User: The target is a DUF4258 domain-containing protein from Gammaproteobacteria, possibly just one domain of it: MEKTEPSVISEFPLSIQSAKNLIRDLSENHSTRIKFSKHARERLLERDITLTQVFSVLSSRSSRFFEQPWLTPSGDWAMSLEGIAAGDSIRIPLVLKRLESDPSVLIITVIGL

The starting design is a 63-residue minibinder: QISDKELIELLKEKFGDKDKEKIKKNMKELKKIFKEKLPDEFEDMNDSESEDFIFTFVYIKLN

The predicted pose of the binder on its target:
């Protein structure tokens, strides 16, 4: 059994693959840790984008970073994922709080492309 | 009752383009603006969450 090296980056930035893996795991297996700002929920209604579409983009292996992870002043990781779900191209700015035992995601907004 | 467009235009006037250090430097003023324009957004956020939301919103929306 091959042990995958945990790419704990001794320097910034957070590994792209680690970020995608964590977001996918949270969206698929720990969905209550995916939190939406009020602004994001209003944008979903305005733009007729569903939660199912958002979670599809968060969990998809084909989603790409529009903005790769970068460090916020609080020490969390901001990024922007972009993908296609149910025929719509959408972009999702988010903050990943990667505390050792309590990871969560705050969805900042949802942008229709 | 502010729209995204109005908030983005105000931010562009005050902060211009994509400067993470400028956003960091002006976080106190940004908190004031955001809490005035989107007061309900921050009712359930601690200070760290508010700063992350504002920083990410400004940087990504202006870029």
């Amino acid at each position: 059994m091959e042990k995958t090296e945990p790419s704990v980056i001794s320097e910034f930035p957070l590994s792209i693959q680690s970020a995608k893996n964590l977001i996918r795991d949270l969206s698929e297996n720990h969905s209550t840790r995916i939190k939406f700002s009020k602004h994001a929920r209003e944008r979903l209604l305005e733009r007729d984008i569903t939660l199912t579409q958002v979670f599809s983009v968060l969990s998809s292996r084909s989603s790409r970073f529009f903005e790769q992870p970068w460090l916020t002043p609080s020490g969390d990781w901001a990024m922007s994922l972009e993908g296609i779900a149910a025929g719509d191209s959408i972009r999702i700015p988010l903050v990943l709080k990667r505390l050792e035992s309590d990871p969560s995601v705050l969805i900042i907004t949802v942008i229709g492309l | 009752q502010i729209s995204d467009k109005e908030l983005i235009e105000l931010l562009k006037e005050k902060f211009g383009d994509k400067d993470k250090e400028k956003i960091k430097k002006n976080m106190k003023e940004l908190k004031k603006i955001f809490k005035e324009k989107l007061p309900d957004e921050f009712e359930d956020m601690n200070d760290s969450e508010s700063e992350d939301f504002i920083f990410t919103f400004v940087y990504i929306k202006l870029n």

How does it sit on the target?

Model: The binder is helical, but the prediction cannot place it reliably on the target. All structures and effects here are computed, and none is confirmed by experiment. Each mutant is compared with the parent sequence, meaning the best design so far.

User: Does F53→Y, in the binder's fourth helix, weaken binding?

Model: Yes, it is predicted to. The swap adds a hydroxyl to the ring, but neither version settles on the target, so no contact explains the loss. F53 stays.

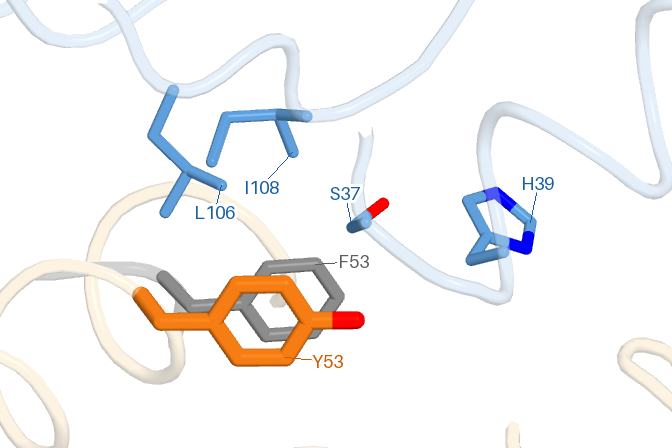
F53→Y is shown with target S37, H39, L106 and I108, with the old side chain gray, the new one orange and target residues blue. Here and below, any dashes link polar atoms that lie close in one sampled model; the text follows the consensus of the predictions, so the two can differ.

User: Does E51→L/D52→H, in the same helix, improve binding, or is it a liability?

Model: It's a predicted liability and is dropped. Two negative charges go at once, and without a reliable placement before or after, neither swap can be singled out.

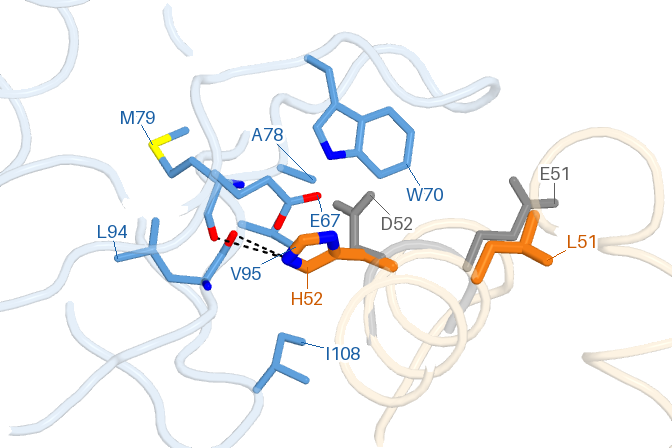
E51→L/D52→H is shown with target residues including W70, V95 and I108, the old binder laid onto the new pose.

User: Tell me whether D4→Q/I60→D, in the first and fourth helices, leaves binding better or worse than the parent sequence.

Model: Neither; predicted binding is about equal, so the parent sequence stays. Q4 grazes target H39 and D60 rests against target P93, with no evident benefit.

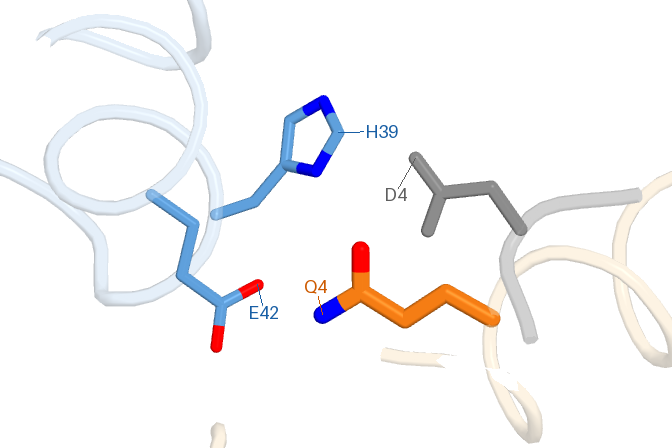
D4→Q is shown with target H39 and E42, the old binder laid onto the new pose.

User: Does D52→E weaken binding?

Model: Yes, in the prediction it does, and D52 stays. Glutamate keeps the charge and adds one carbon, so length may matter here, though both poses are too uncertain to show how.

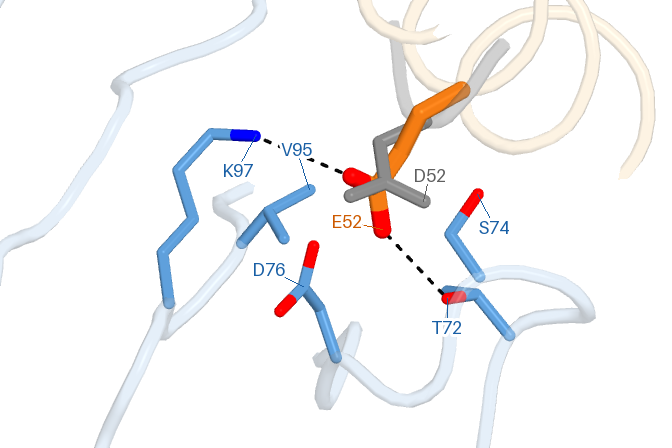
D52→E is shown with target T72, S74, D76, V95 and K97.

User: Is E41→D/F55→L, in the third and fourth helices, an improvement or a liability?

Model: It's a liability as modelled, and is not kept. An acid gets shorter and an aromatic ring disappears, but the binder still has no settled position from which to read a cause.

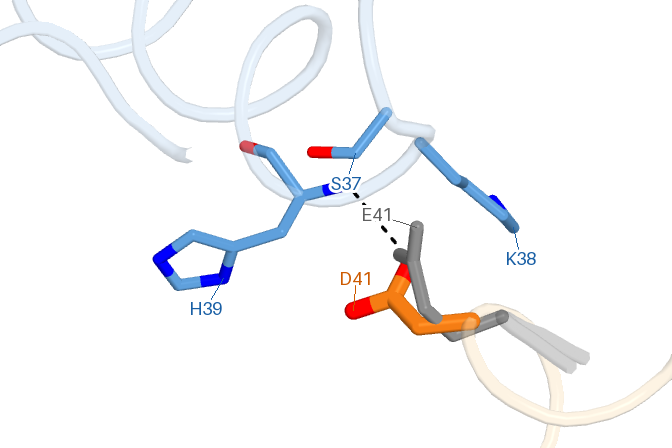
E41→D is shown with target S37, K38 and H39.

User: Does T56→V, in the fourth helix, leave binding better or worse?

Model: Far better, by prediction, and this mutant becomes the parent sequence. The binder now takes a defined position, with V56 against target W70 and I108. Valine is about the size of threonine but has a methyl in place of the hydroxyl. Burying a hydroxyl without a hydrogen-bond partner is costly, so a wholly nonpolar side chain probably suits this hydrophobic patch better.

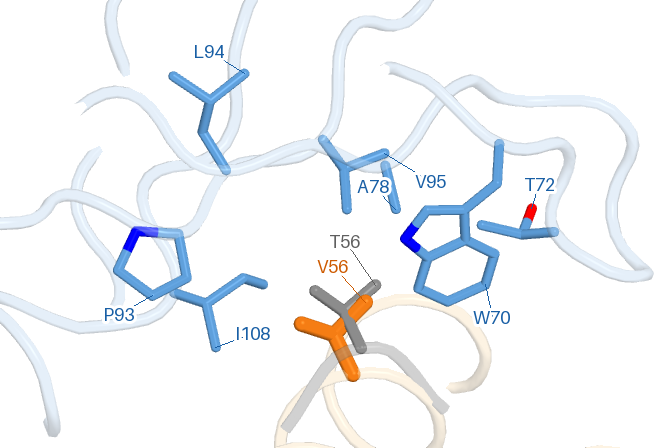
T56→V is shown with target residues including W70, P93, V95 and I108.

User: In that helix, F55 now lies against target W70 and P73, and I60 against target P93. Does F55→Y/I60→V weaken binding?

Model: No, it strengthens predicted binding, and both swaps carry forward. Y55 keeps the ring's contacts, reaches target T72 and hydrogen-bonds to target W70, while V60 still meets target P93. Binder Y59 gains contact with target E67, though V56 loses target W70. Tyrosine may help by adding a polar contact while preserving the packing, but the effects of the two swaps cannot be separated.

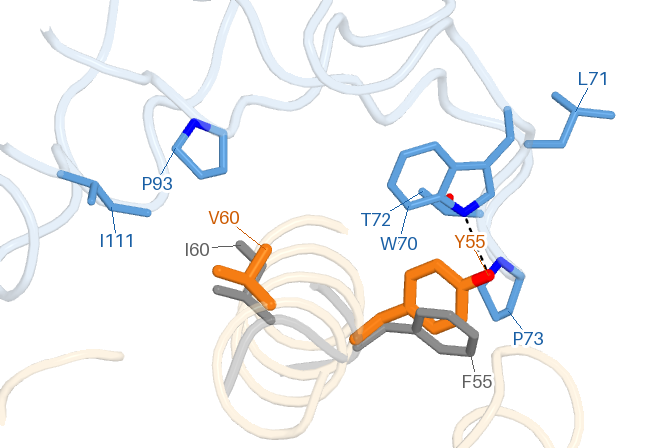
F55→Y/I60→V is shown with target residues including W70, T72, P73 and P93.

User: Binder loop residue N46 brushes target K97. D52 hydrogen-bonds to target T72 and sits against target V95 and the like-charged D76. Does N46→S/D52→N help, or is it a liability?

Model: It's a predicted liability, so both are discarded. S46 has no lasting target contact, while N52 hydrogen-bonds to target T72 and D76. That looks favorable locally, but binder E51 and Y55 lose their hydrogen bonds to target S74 and W70. Those losses may outweigh any relief from charge repulsion, and either swap could be responsible.

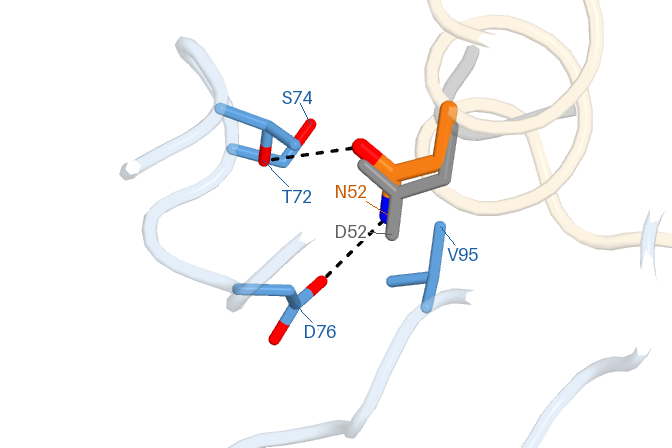
D52→N is shown with target T72, S74, D76 and V95.

User: E49, in the binder's fourth helix, forms salt bridges with target K35 and K97. Tell me whether E49→D makes binding better or worse.

Model: Neither; computed binding is about equal, and E49 stays. D49 keeps both bridges. Binder S48 gains a hydrogen bond to target D76, and D52 a salt bridge to target K97, but binder D44 loses a backbone hydrogen bond to target K35, and M45 leaves target S37 and L106. The gains and losses plausibly cancel.

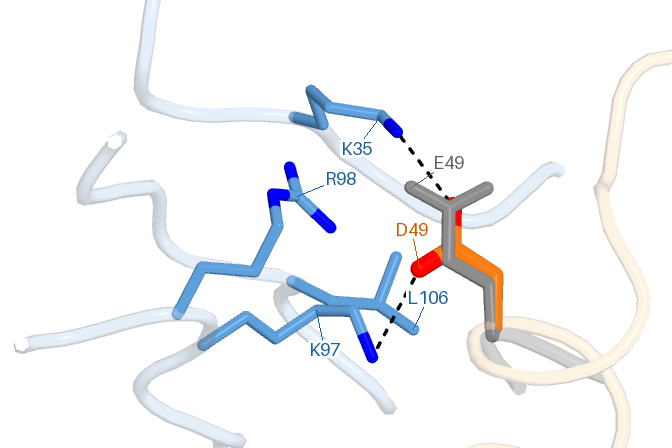
E49→D is shown with target K35, K97, R98 and L106.

User: K24, in the binder's second helix, leans on target P73. Does K24→V weaken binding?

Model: No, predicted binding looks unaffected, and K24 stays. Valine touches the same proline, which suggests that this contact needs no positive charge.

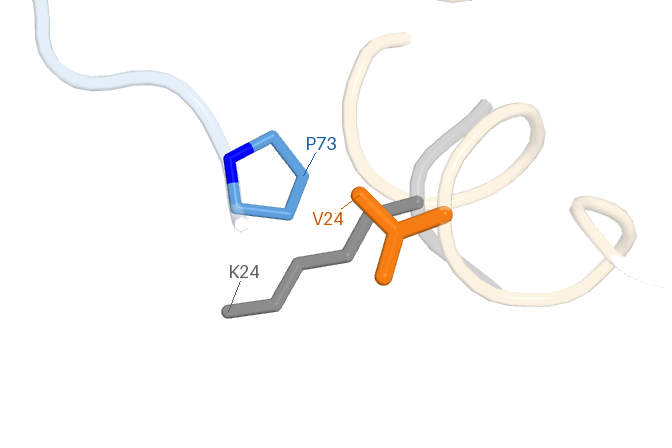
K24→V is shown with target P73.

User: In the binder's third helix, D40 forms a salt bridge with target K38, and E41 hydrogen-bonds to the backbone of target K38 and H39. Both also press against that lysine. Is D40→P/E41→R an improvement or a liability?

Model: It's a severe predicted liability and is rejected. The binder no longer has a dependable placement. Proline removes a charge partner and can distort a helix, while arginine brings positive charge toward a lysine and cannot accept hydrogen bonds as glutamate does. Either or both could account for the loss.

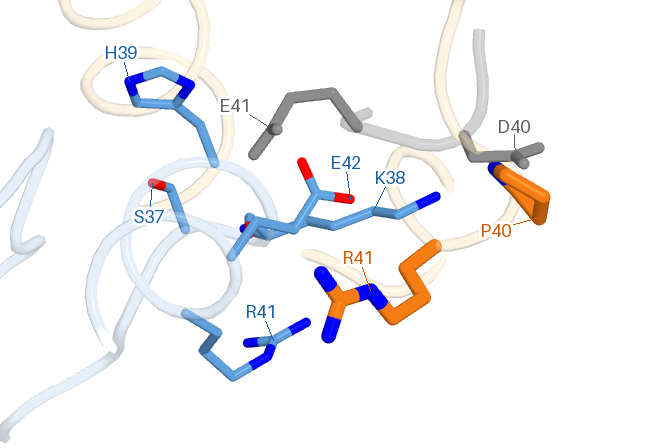
D40→P/E41→R is shown with target residues including K38 and H39, the mutant laid onto the earlier design's pose.

User: Does E41→D alone, at that same stretch of target backbone, leave binding better or worse?

Model: Far worse in the prediction, so E41 stays. D41 keeps the backbone hydrogen bonds and the contact with target K38, so its own contacts don't explain the drop. Elsewhere, binder M45 loses target S37, and Y55 loses target T72 and its hydrogen bond to target W70, although S48 and V56 gain contacts. Perhaps the shorter acid holds on only by pulling the rest of the binder out of its best fit.

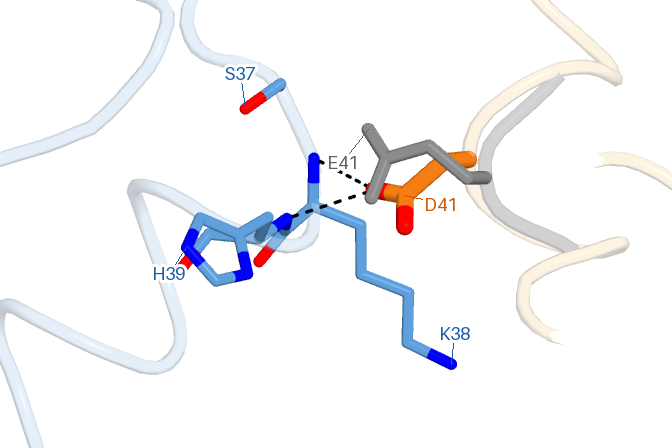
E41→D is shown with target S37, K38 and H39.

User: D4, in the binder's first helix, forms a salt bridge with target R43, while binder loop residue L38 has no consistent target contact. Does D4→S/L38→K weaken binding?

Model: No, it is predicted to strengthen it, and this becomes the parent sequence. S4 hydrogen-bonds to target H39, and the binder's new K38 just reaches target E42. Binder D52 gains a salt bridge to target K97, and K61 a hydrogen bond to target H39, despite nearing the positive target R43. The added bonding around the histidine may explain the gain, but neither swap is tested alone.

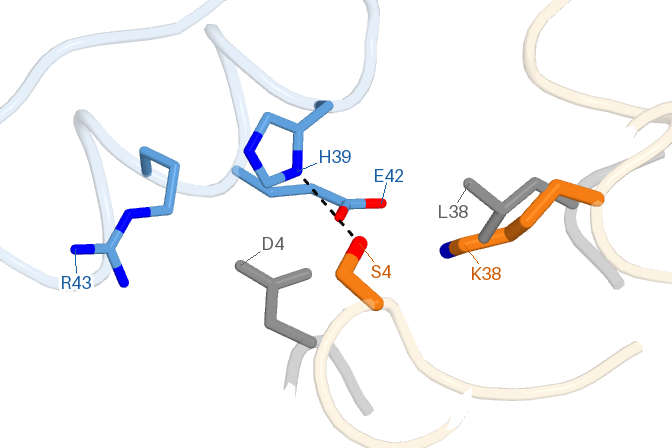
Binder swaps D4→S/L38→K are shown with target H39, E42 and R43.

User: E51, in the binder's fourth helix, hydrogen-bonds to target S74. Does E51→T improve binding, or is it a liability?

Model: Neither; it's neutral as modelled, and E51 stays. T51 only skims target P73 and S74, while D52 loses its bridge to target K97 and K61 its hydrogen bond to target H39. These polar links may therefore contribute little by themselves.

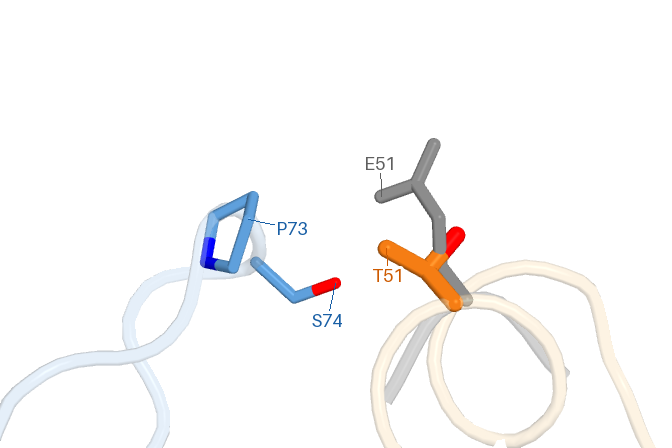
E51→T is shown with target P73 and S74.

User: Binder K24 still rests on target P73. Tell me whether K24→E leaves binding better or worse.

Model: Neither; expected binding is about the same, and K24 is retained. Glutamate meets the proline too. With positive, nonpolar and negative side chains all tolerated, the contact probably asks only for some carbon surface.

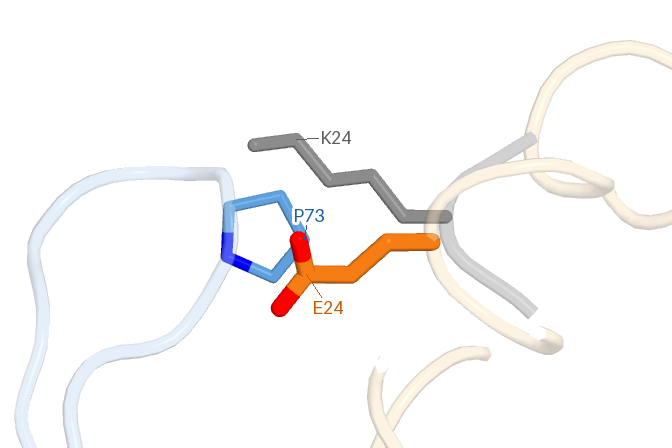
K24→E is shown with target P73.

User: Binder E49 now bridges to target K35 and lies against target K97. Does E49→D weaken binding in this parent sequence?

Model: Yes, predicted binding falls sharply, so E49 stays. The binder shifts, leaving D49 in faint contact with target R47 and I111. Binder S4, K20 and K24 lose their contacts with target H39, W70 and P73, respectively. The same swap is neutral before D4→S/L38→K, so shorter reach cannot be the whole reason. This parent sequence may have less freedom to adjust around a shorter acid.

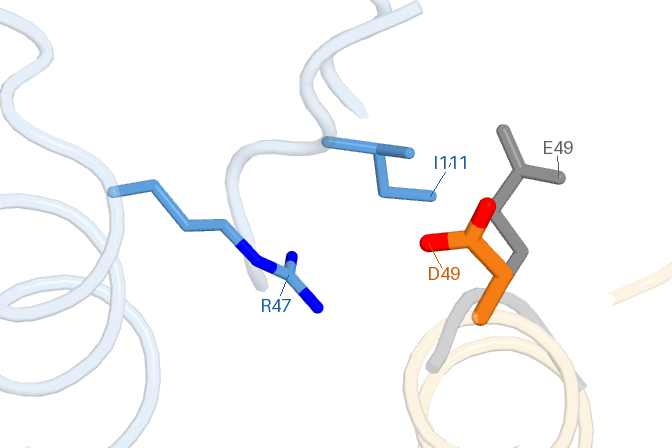
E49→D is shown with target R47 and I111, the old binder laid onto the new pose.

User: Which design is best overall?

Model: The one carrying D4→S/L38→K/F55→Y/T56→V/I60→V: QISSKELIELLKEKFGDKDKEKIKKNMKELKKIFKEKKPDEFEDMNDSESEDFIYVFVYVKLN

It is predicted to bind far better than the starting design, and its interface is modelled with confidence.

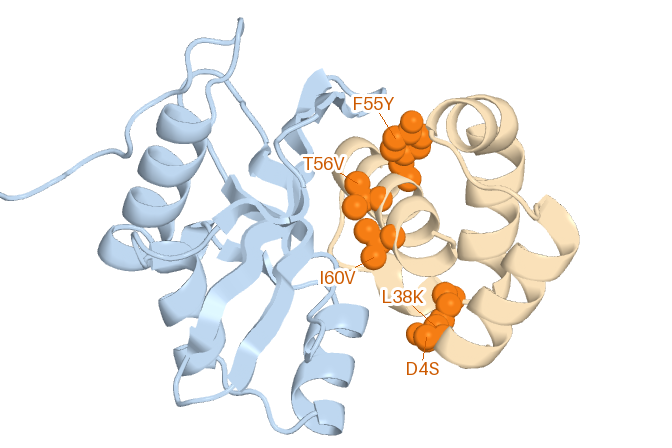
The whole final complex is shown with the target pale blue, the binder pale orange and side chains that differ from the start as orange spheres.

User: What does this target want from a binder?

Model: The predictions favor a helix laid across target W70, P93, V95 and I108. The clearest preference is for a compact nonpolar side chain at binder position 56, valine rather than threonine. Around it, binder Y55 and Y59 put aromatic rings on target W70, F53 and F57 meet target H39, and V60 covers target P93.

Around that core, they favor acids of particular lengths: glutamate at binder position 41 for the backbone of target K38 and H39, glutamate at 49 for target K35, and aspartate at 52 for target T72 and K97. Binder S4 and K61 offer hydrogen bonds to target H39, though their separate value is unknown. Binder positions 24 and 51 tolerate the single swaps tried.

The predictions argue against shortening binder E41, lengthening D52, adding a hydroxyl at 53 or 56, or replacing the acids at 40 and 41 with proline and arginine. Shortening E49 is also best avoided, since it looks harmless in one parent sequence and very costly in another.